The binder covers a mostly helical surface of a PUB domain-containing protein from Sutterella sp., where hydrophobic and aromatic side chains lie among polar and acidic ones. Nothing here has been synthesized or tested; all structures and binding effects are predictions.

Target sequence: MSDDCKYCADFIRKGLEKVPHFEEVCAILRLDPKKRKDQSEIVHALTSIGQFGTIRLARKYPFVTDEAQFQMVARTALEFYWLVLDERSEIVRRETEVKMAERERERKAEEEAVEREVARRMQEIREKWPQAA

Starting binder, 86 residues: SEEDDEGLSPEERRERRKRRRRLRTALFLKMLLISWRLFMNRDKMTPEQRAELLKKFLKYKKEFVKVYPKFKGEADELEKFAKSLV

Computed backbone of the complex, before any changes:
């Protein structure tokens, strides 16, 4: 659990409706998709299984003994987990791009200010020392 | 970090990311399935059978990490678990 995910909690909550095979996974895990408590549980389960793998599934849902059922839950959890990671990476990338664009604008403004100062000093030299210009 | 995003629409980039996640999932599942079989059946296996499954796990891990080095950490943690079952 990273402390720097700005949108992770909101994305996980919204991801419930976008989780592939949501009702089938709920049935395998013996959770009722119509109960808000169980919906929260399945979001937590998918994140935990996707992040920590087989041991979390085996410890909390030991009744899942069928390989096809395991594969469906694990595939769904991995897709969800990596979707969350990919979305976090995209947010960071966009923020970095905005920051770098701002720094480039600042650098360019500083260069223009230096150029103006150089021009001003050259004009001062010409006015003070006309025969040297 | 995708070097051939050039000329792709935003929708095409999203579909490419989805395909890459799907492949990543398929490759990681090979390792997960072996670890699950080890966990579920360890008491029914000889040490030689468990070692053979770990050998297959390590082959799949090598393939996964070659394609997805960013996710080596996840593969390493799963290897640690798989080794504890052998």
């Amino acid at each position: 659990m990273s402390d720097d995910c700005k949108y992770c909690a909101d994305f996980i909550r919204k991801g419930l409706e976008k989780v592939p095979h949501f009702e089938e996974v709920c049935a395998i895990l013996r959770l009722d998709p119509k109960k808000r408590k169980d919906q929260s549980e399945i979001v937590h389960a998918l994140t935990s299984i996707g992040q920590f793998g087989t041991i979390r599934l085996a410890r909390k849902y030991p009744f899942v003994t069928d390989e096809a059922q395991f594969q469906m839950v694990a595939r769904t959890a991995l897709e969800f987990y990596w979707l969350v990671l990919d979305e976090r990476s995209e947010i960071v990338r966009r923020e970095t791009e905005v920051k770098m664009a701002e720094r480039e604008r600042e650098r360019k403004a500083e260069e223009e200010a230096v150029e103006r100062e150089v021009a001003r000093r050259m004009q001062e030299i010409r006015e003070k020392w006309p025969q040297a210009a | 970090s995708e070097e051939d995003d050039e000329g792709l629409s935003p929708e095409e980039r999203r579909e490419r990311r989805k395909r890459r996640r799907r492949l990543r999932t398929a490759l990681f599942l090979k390792m997960l399935l072996i670890s699950w079989r080890l966990f579920m059946n360890r008491d029914k296996m000889t040490p030689e059978q468990r070692a053979e499954l770990l050998k297959k796990f390590l082959k799949y891990k090598k393939e996964f990490v070659k394609v997805y080095p960013k996710f080596k950490g996840e593969a390493d943690e799963l290897e640690k678990f798989a080794k504890s079952l052998v």

Every change is in the binder and is compared with the parent sequence, the best design so far. The binder's first helix supplies most of the starting contacts.

## Mutant 1

The changes are F to S at position 28, S to L at 35 and F to Y at 81. F28 packs against target L78 and W82, S35 hydrogen-bonds to target T54, and F81 touches target T54 and I55. Predicted recognition is far poorer than the parent's. S28 loses target W82, L35 finds no steady partner, and the new tyrosine keeps only target I55. Thinner packing probably contributes.

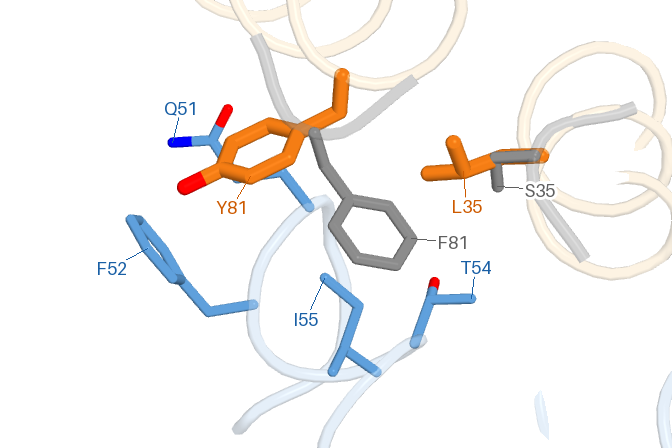
F to Y at 81 and S to L at 35 near target T54 and I55, with old side chains gray, new ones orange and target residues blue. Throughout, dashed lines are the polar contacts of just the one model drawn; the text goes by what most predictions agree on, which may be fewer bonds.

## Mutant 2

We change L to A at position 33, beside target Q71, and W to F at 36, which spans target T54, T65, D66, E67 and F70. The modelled complex weakens sharply. A33 only grazes the surface, while F36 gains target L57 but loses T54 and D66. The smaller ring may cover this broad patch less well.

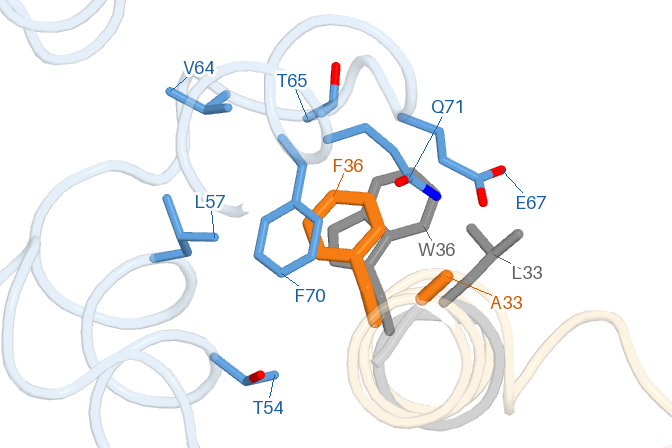
W to F at 36 and L to A at 33 near target T54, L57, T65, E67 and F70.

## Mutant 3

L to A at position 33, next to target Q71, comes with S to A at 35, the hydrogen-bond partner of target T54. The prediction is a regression from the parent. A33 still reaches target Q71, but A35 hardly meets T54. Losing the hydroxyl may leave that threonine without a polar partner.

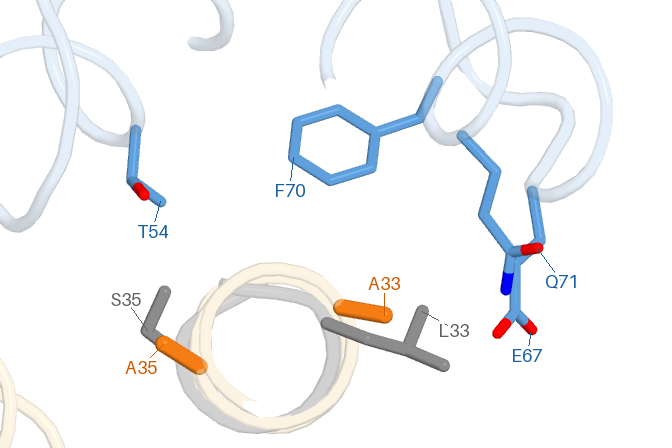
L to A at 33 and S to A at 35 near target T54 and Q71.

## Mutant 4

Next come L to N at position 32, which rests on target G53 and L78, and E to K at 74, which brushes target Y81 and L85. Computed recognition is poorer than the parent's. N32 hydrogen-bonds to target T54, including its backbone, and K74 contacts target Q51. These favorable-looking contacts do not explain the decline.

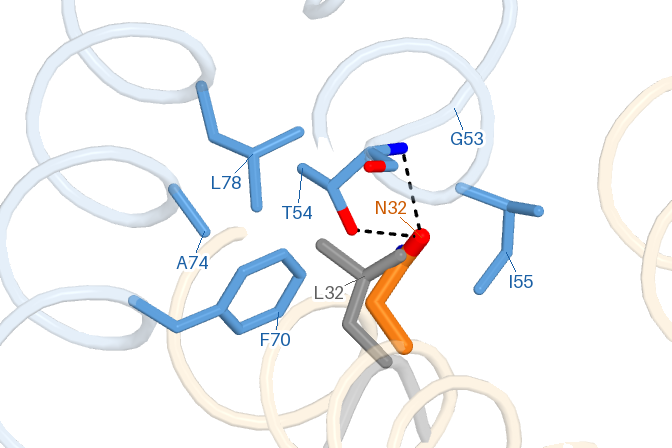
L to N at 32 near target G53, T54 and L78.

## Mutant 5

The changes are L to Y at position 33, against target Q71, and S to T at 35, bonded to target T54. The complex is predicted to weaken greatly. Y33 hydrogen-bonds to target E67, but T35 scarcely reaches T54, and binder R24 loses its salt bridge to target D86. The added bulk may unseat the helix.

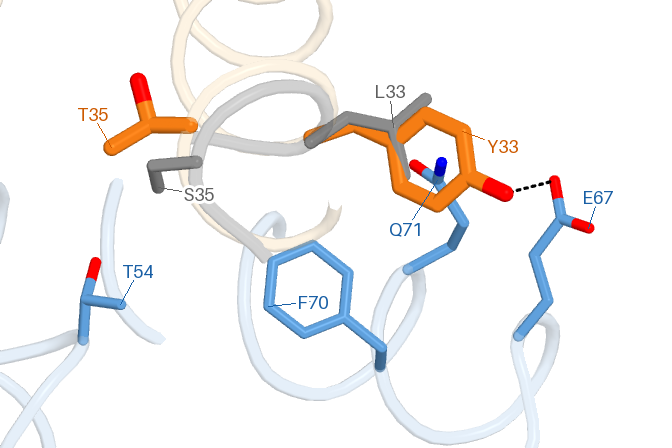
L to Y at 33 and S to T at 35 near target T54, E67 and F70.

## Mutant 6

We try R to S at position 22, which grazes target E79, and F to Y at 39, which lies on target A58. Predicted binding is about level with the parent. S22 stays peripheral, and Y39 adds target T54 and I55. Keeping the ring probably preserves the useful packing. The parent is retained.

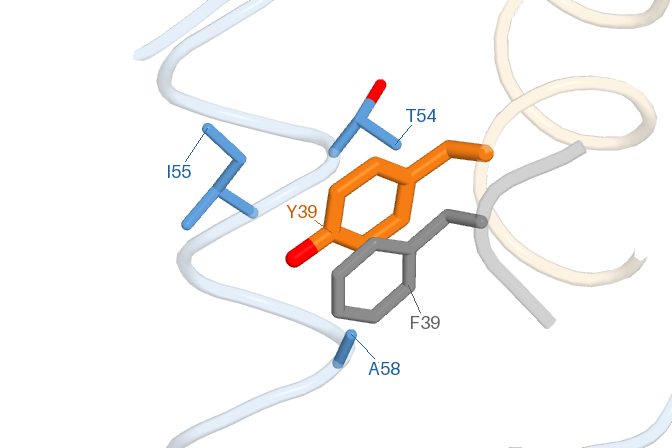
F to Y at 39 near target T54, I55 and A58.

## Mutant 7

L to N at position 32, on target G53 and L78, is paired with S to A at 35, bonded to target T54. Predicted recognition improves over the parent. N32 stays against target G53 and hydrogen-bonds to T54, backbone included, while A35 packs against that threonine.

Each change has appeared in a mutant that fared worse, so they may cooperate: the amide could take over the polar role while alanine leaves it room. Their earlier companion changes could also account for the difference. This mutant becomes the parent sequence.

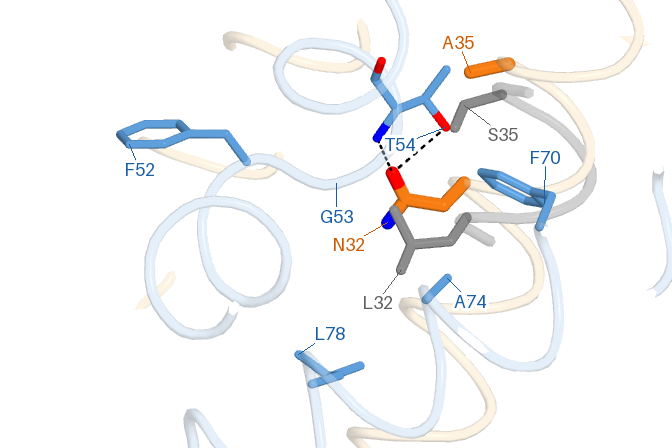
L to N at 32 and S to A at 35 near target G53, T54 and L78.

## Mutant 8

The changes are L to K at position 33, now touching target E67, F70 and Q71, and Y to R at 68, a loop residue on target W82. The modelled complex holds about as before. K33 merely skims those residues, and R68 keeps target W82. Close packing at 33 seems dispensable. The parent stays.

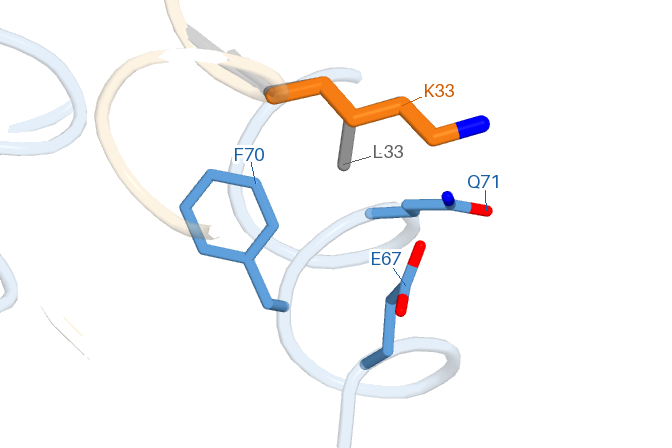
L to K at 33 near target E67, F70 and Q71.

## Mutant 9

We change N to Y at position 32 and A to Q at 35, both in contact with target T54. The predicted result is a large regression. Y32 hydrogen-bonds to the target backbone at I49, G50 and G53, and Q35 bonds to T54. However, binder Y68 and F71 lose contacts, suggesting that the larger pair disturbs the fit elsewhere.

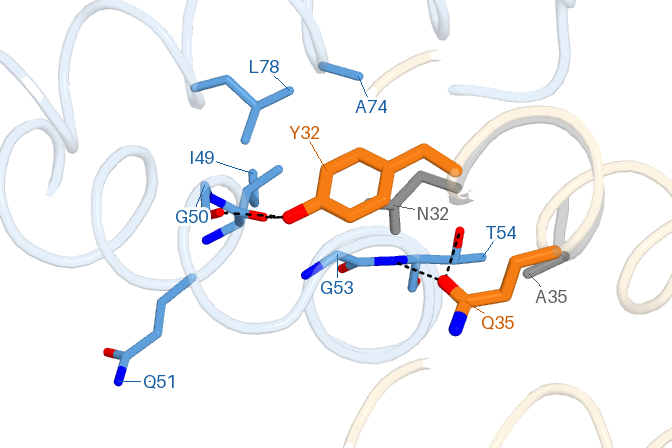
N to Y at 32 and A to Q at 35 near target I49, G50, G53 and T54.

## Mutant 10

F to V at position 28, on target L78, accompanies F to H at 71, which lies against target Q51, Y81 and W82. Modelled recognition falls below the parent's. V28 adds target Q51 and F52, but H71 only brushes Q51. Reduced contact with target Y81 and W82 may contribute, as may the smaller residue at 28.

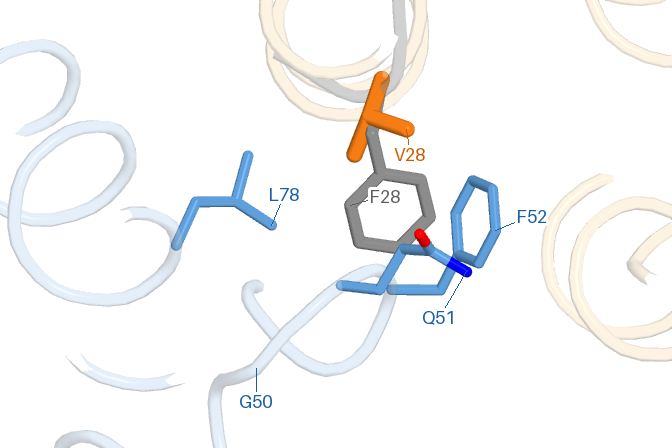
F to V at 28 near target Q51, F52 and L78.

## Mutant 11

The changes are L to Y at position 33, E to M at 77 and F to D at 81. L33 touches target E67, F70 and Q71, E77 grazes target I55, and F81 covers target T54 and I55. The computed complex weakens markedly. Y33 bonds to target E67, M77 reaches target F52, and binder W36 loses target T54 and T65. Crowding at 33 and D81's charge against target I55 are both plausible costs.

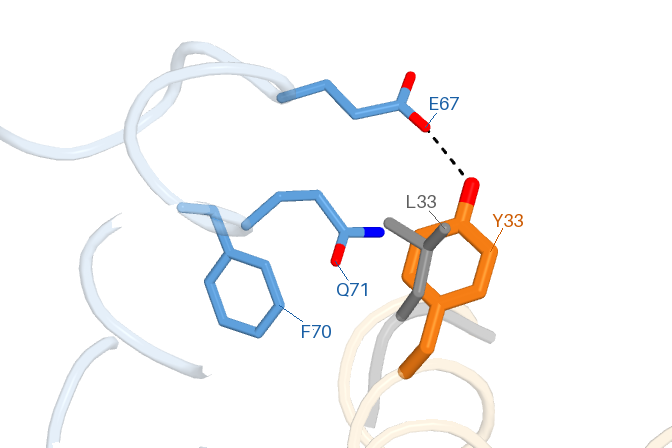
L to Y at 33 near target E67, F70 and Q71.

## Mutant 12

We change R to G at position 22, T to I at 25 and N to M at 32. R22 has no steady partner, T25 touches target L78, and N32 bonds to target T54. The prediction is a steep regression. I25 meets target R75, E79 and W82. M32 packs against target G53, A74 and L78 but keeps only its own backbone's bond to T54. Losing the amide may hurt, and glycine can destabilize a helix.

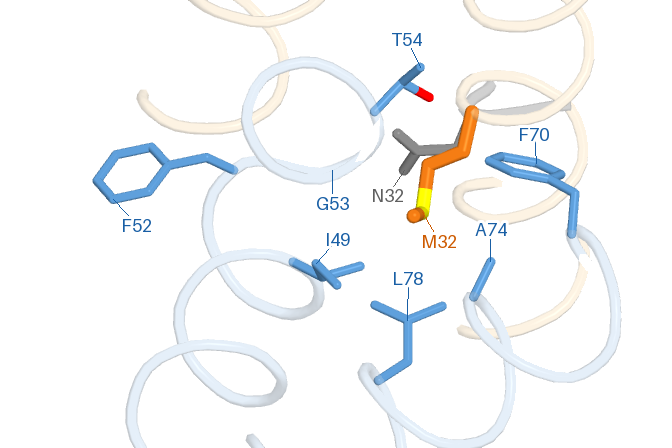
N to M at 32 near target G53, T54, A74 and L78.

## Mutant 13

L to R at position 29, on target A74, R75 and L78, joins N to L at 32, bonded to target T54. Predicted recognition is far poorer, and no reliable binding arrangement emerges. Arginine beside target R75 could be repelled, while L32 would leave target T54 without a side-chain partner at either 32 or 35.

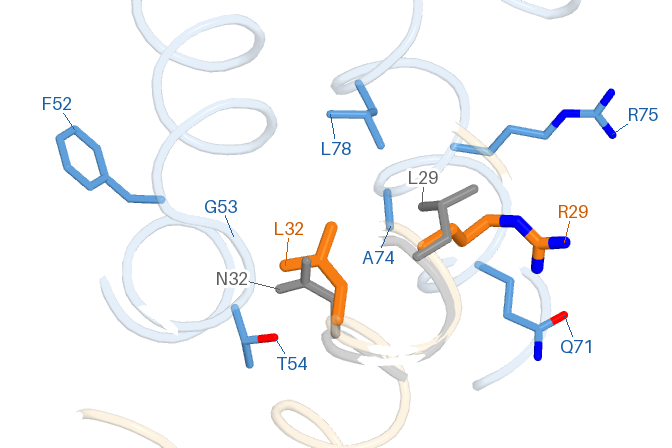
N to L at 32 and L to R at 29 near target T54, A74, R75 and L78.

## Mutant 14

The changes are N to H at position 32, F to K at 39 and F to K at 71. The old residues contact, respectively, target G53 and T54, target A58, and target Q51, Y81 and W82. The modelled complex weakens severely. Its placement is too uncertain for new contacts to be read, so the cause remains open.

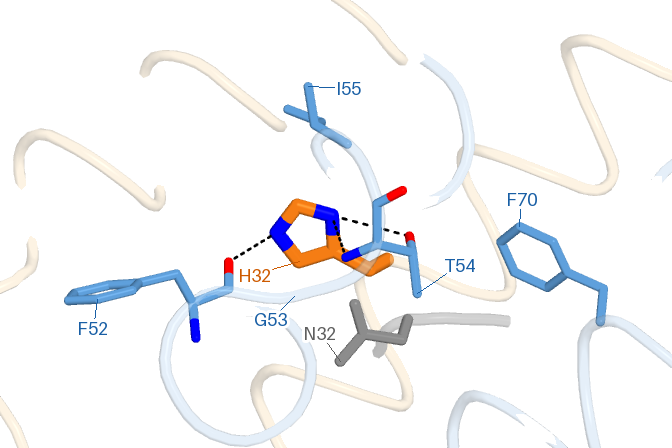
N to H at 32 near target G53 and T54.

## Mutant 15

We combine R to I at position 24, L to A at 33 and F to K at 71. R24 rests on target W82, L33 on target E67, F70 and Q71, and F71 on target Q51, Y81 and W82. Predicted binding improves on the parent. I24 keeps target W82, A33 makes only glancing contact, and K71 hydrogen-bonds to target Q51 and Y81.

Lysine's reach may suit these polar groups, though no change is isolated. Evidently neither A33 nor K71 is always harmful. This mutant becomes the parent sequence.

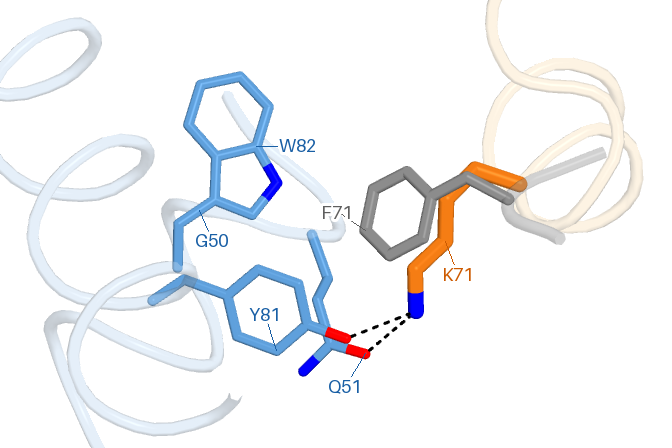
F to K at 71 near target Q51, Y81 and W82.

## Mutant 16

The changes are A to S at position 35, on target T54, and, in the third helix, E to P at 77 and F to L at 81. E77 brushes target I55 and F81 packs against it. Computed recognition is much poorer, and the binder shifts. S35 still touches target T54, P77 meets target Y81, and L81 has no steady partner. Proline may distort the helix, compounding the loss of the ring.

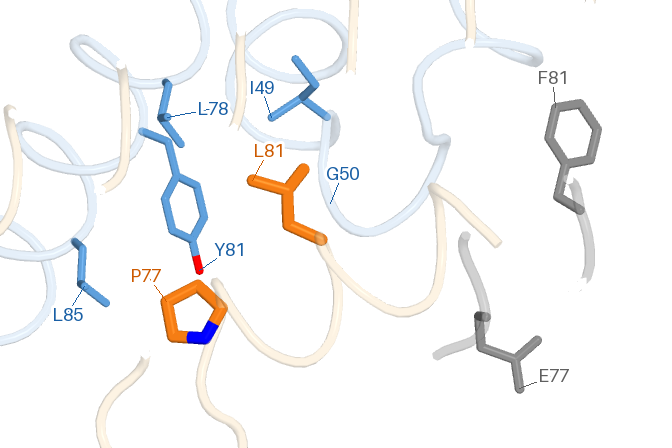
F to L at 81 and E to P at 77 near target L78, Y81 and L85, with the old binder laid onto the new pose.

## Mutant 17

We change R to E at position 21, L to V at 29 and E to P at 74. R21 touches target W82 and forms a salt bridge with D86, L29 lies on target A74 and R75, and E74 meets target Q51 and F52. The complex is predicted to weaken. E21 loses the salt bridge, V29 adds target Q71, and P74 keeps only target F52. Charge repulsion from target D86 and a helical proline are likely costs.

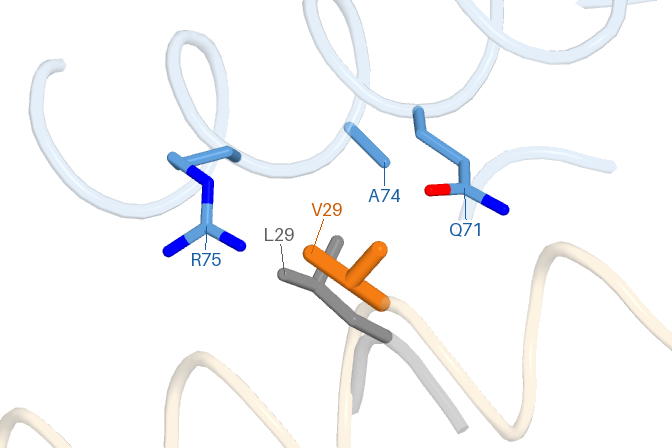
L to V at 29 near target Q71, A74 and R75.

## What this target wants

The best design is mutant 15, which carries I24, N32, A33, A35 and K71. It is predicted to bind far better than the start, with a confidently modelled interface.

Final binder: SEEDDEGLSPEERRERRKRRRRLITALFLKMNAIAWRLFMNRDKMTPEQRAELLKKFLKYKKEFVKVYPKKKGEADELEKFAKSLV

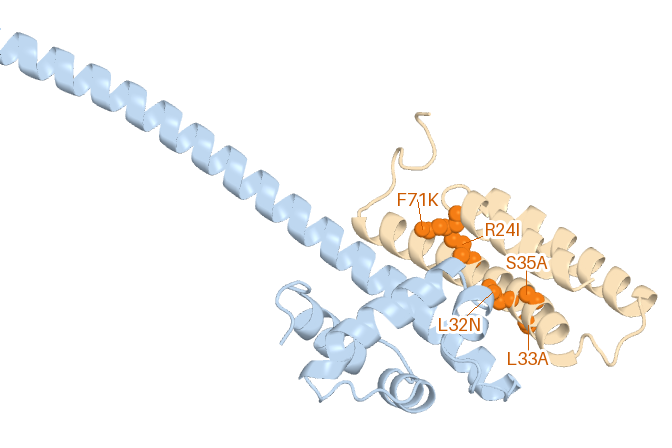
The final complex, with the target pale blue, the binder pale orange and side chains that differ from the start as orange spheres.

Since changes always come in groups, preferences at single positions are inferences. The predictions favor binder N32 hydrogen-bonding to target T54, with a small A35 alongside. Hydrophobic binder residues surround this polar center: F28 and L29 on the target's A74 to L78 patch, W36 across target T65 to F70, an aromatic ring at 39 on target A58, and F81 on target I55. Toward the edge, the favored design places I24 on target W82, K71 by target Q51 and Y81, R17 and R21 opposite target D86, and R37 opposite target E67.

Position 33 can accept alanine or lysine. The predictions argue against tyrosine there, bulky residues at 32 and 35, smaller rings or side chains at 28 and 36, replacing F81, proline in the third helix, and charges facing like charges on the target.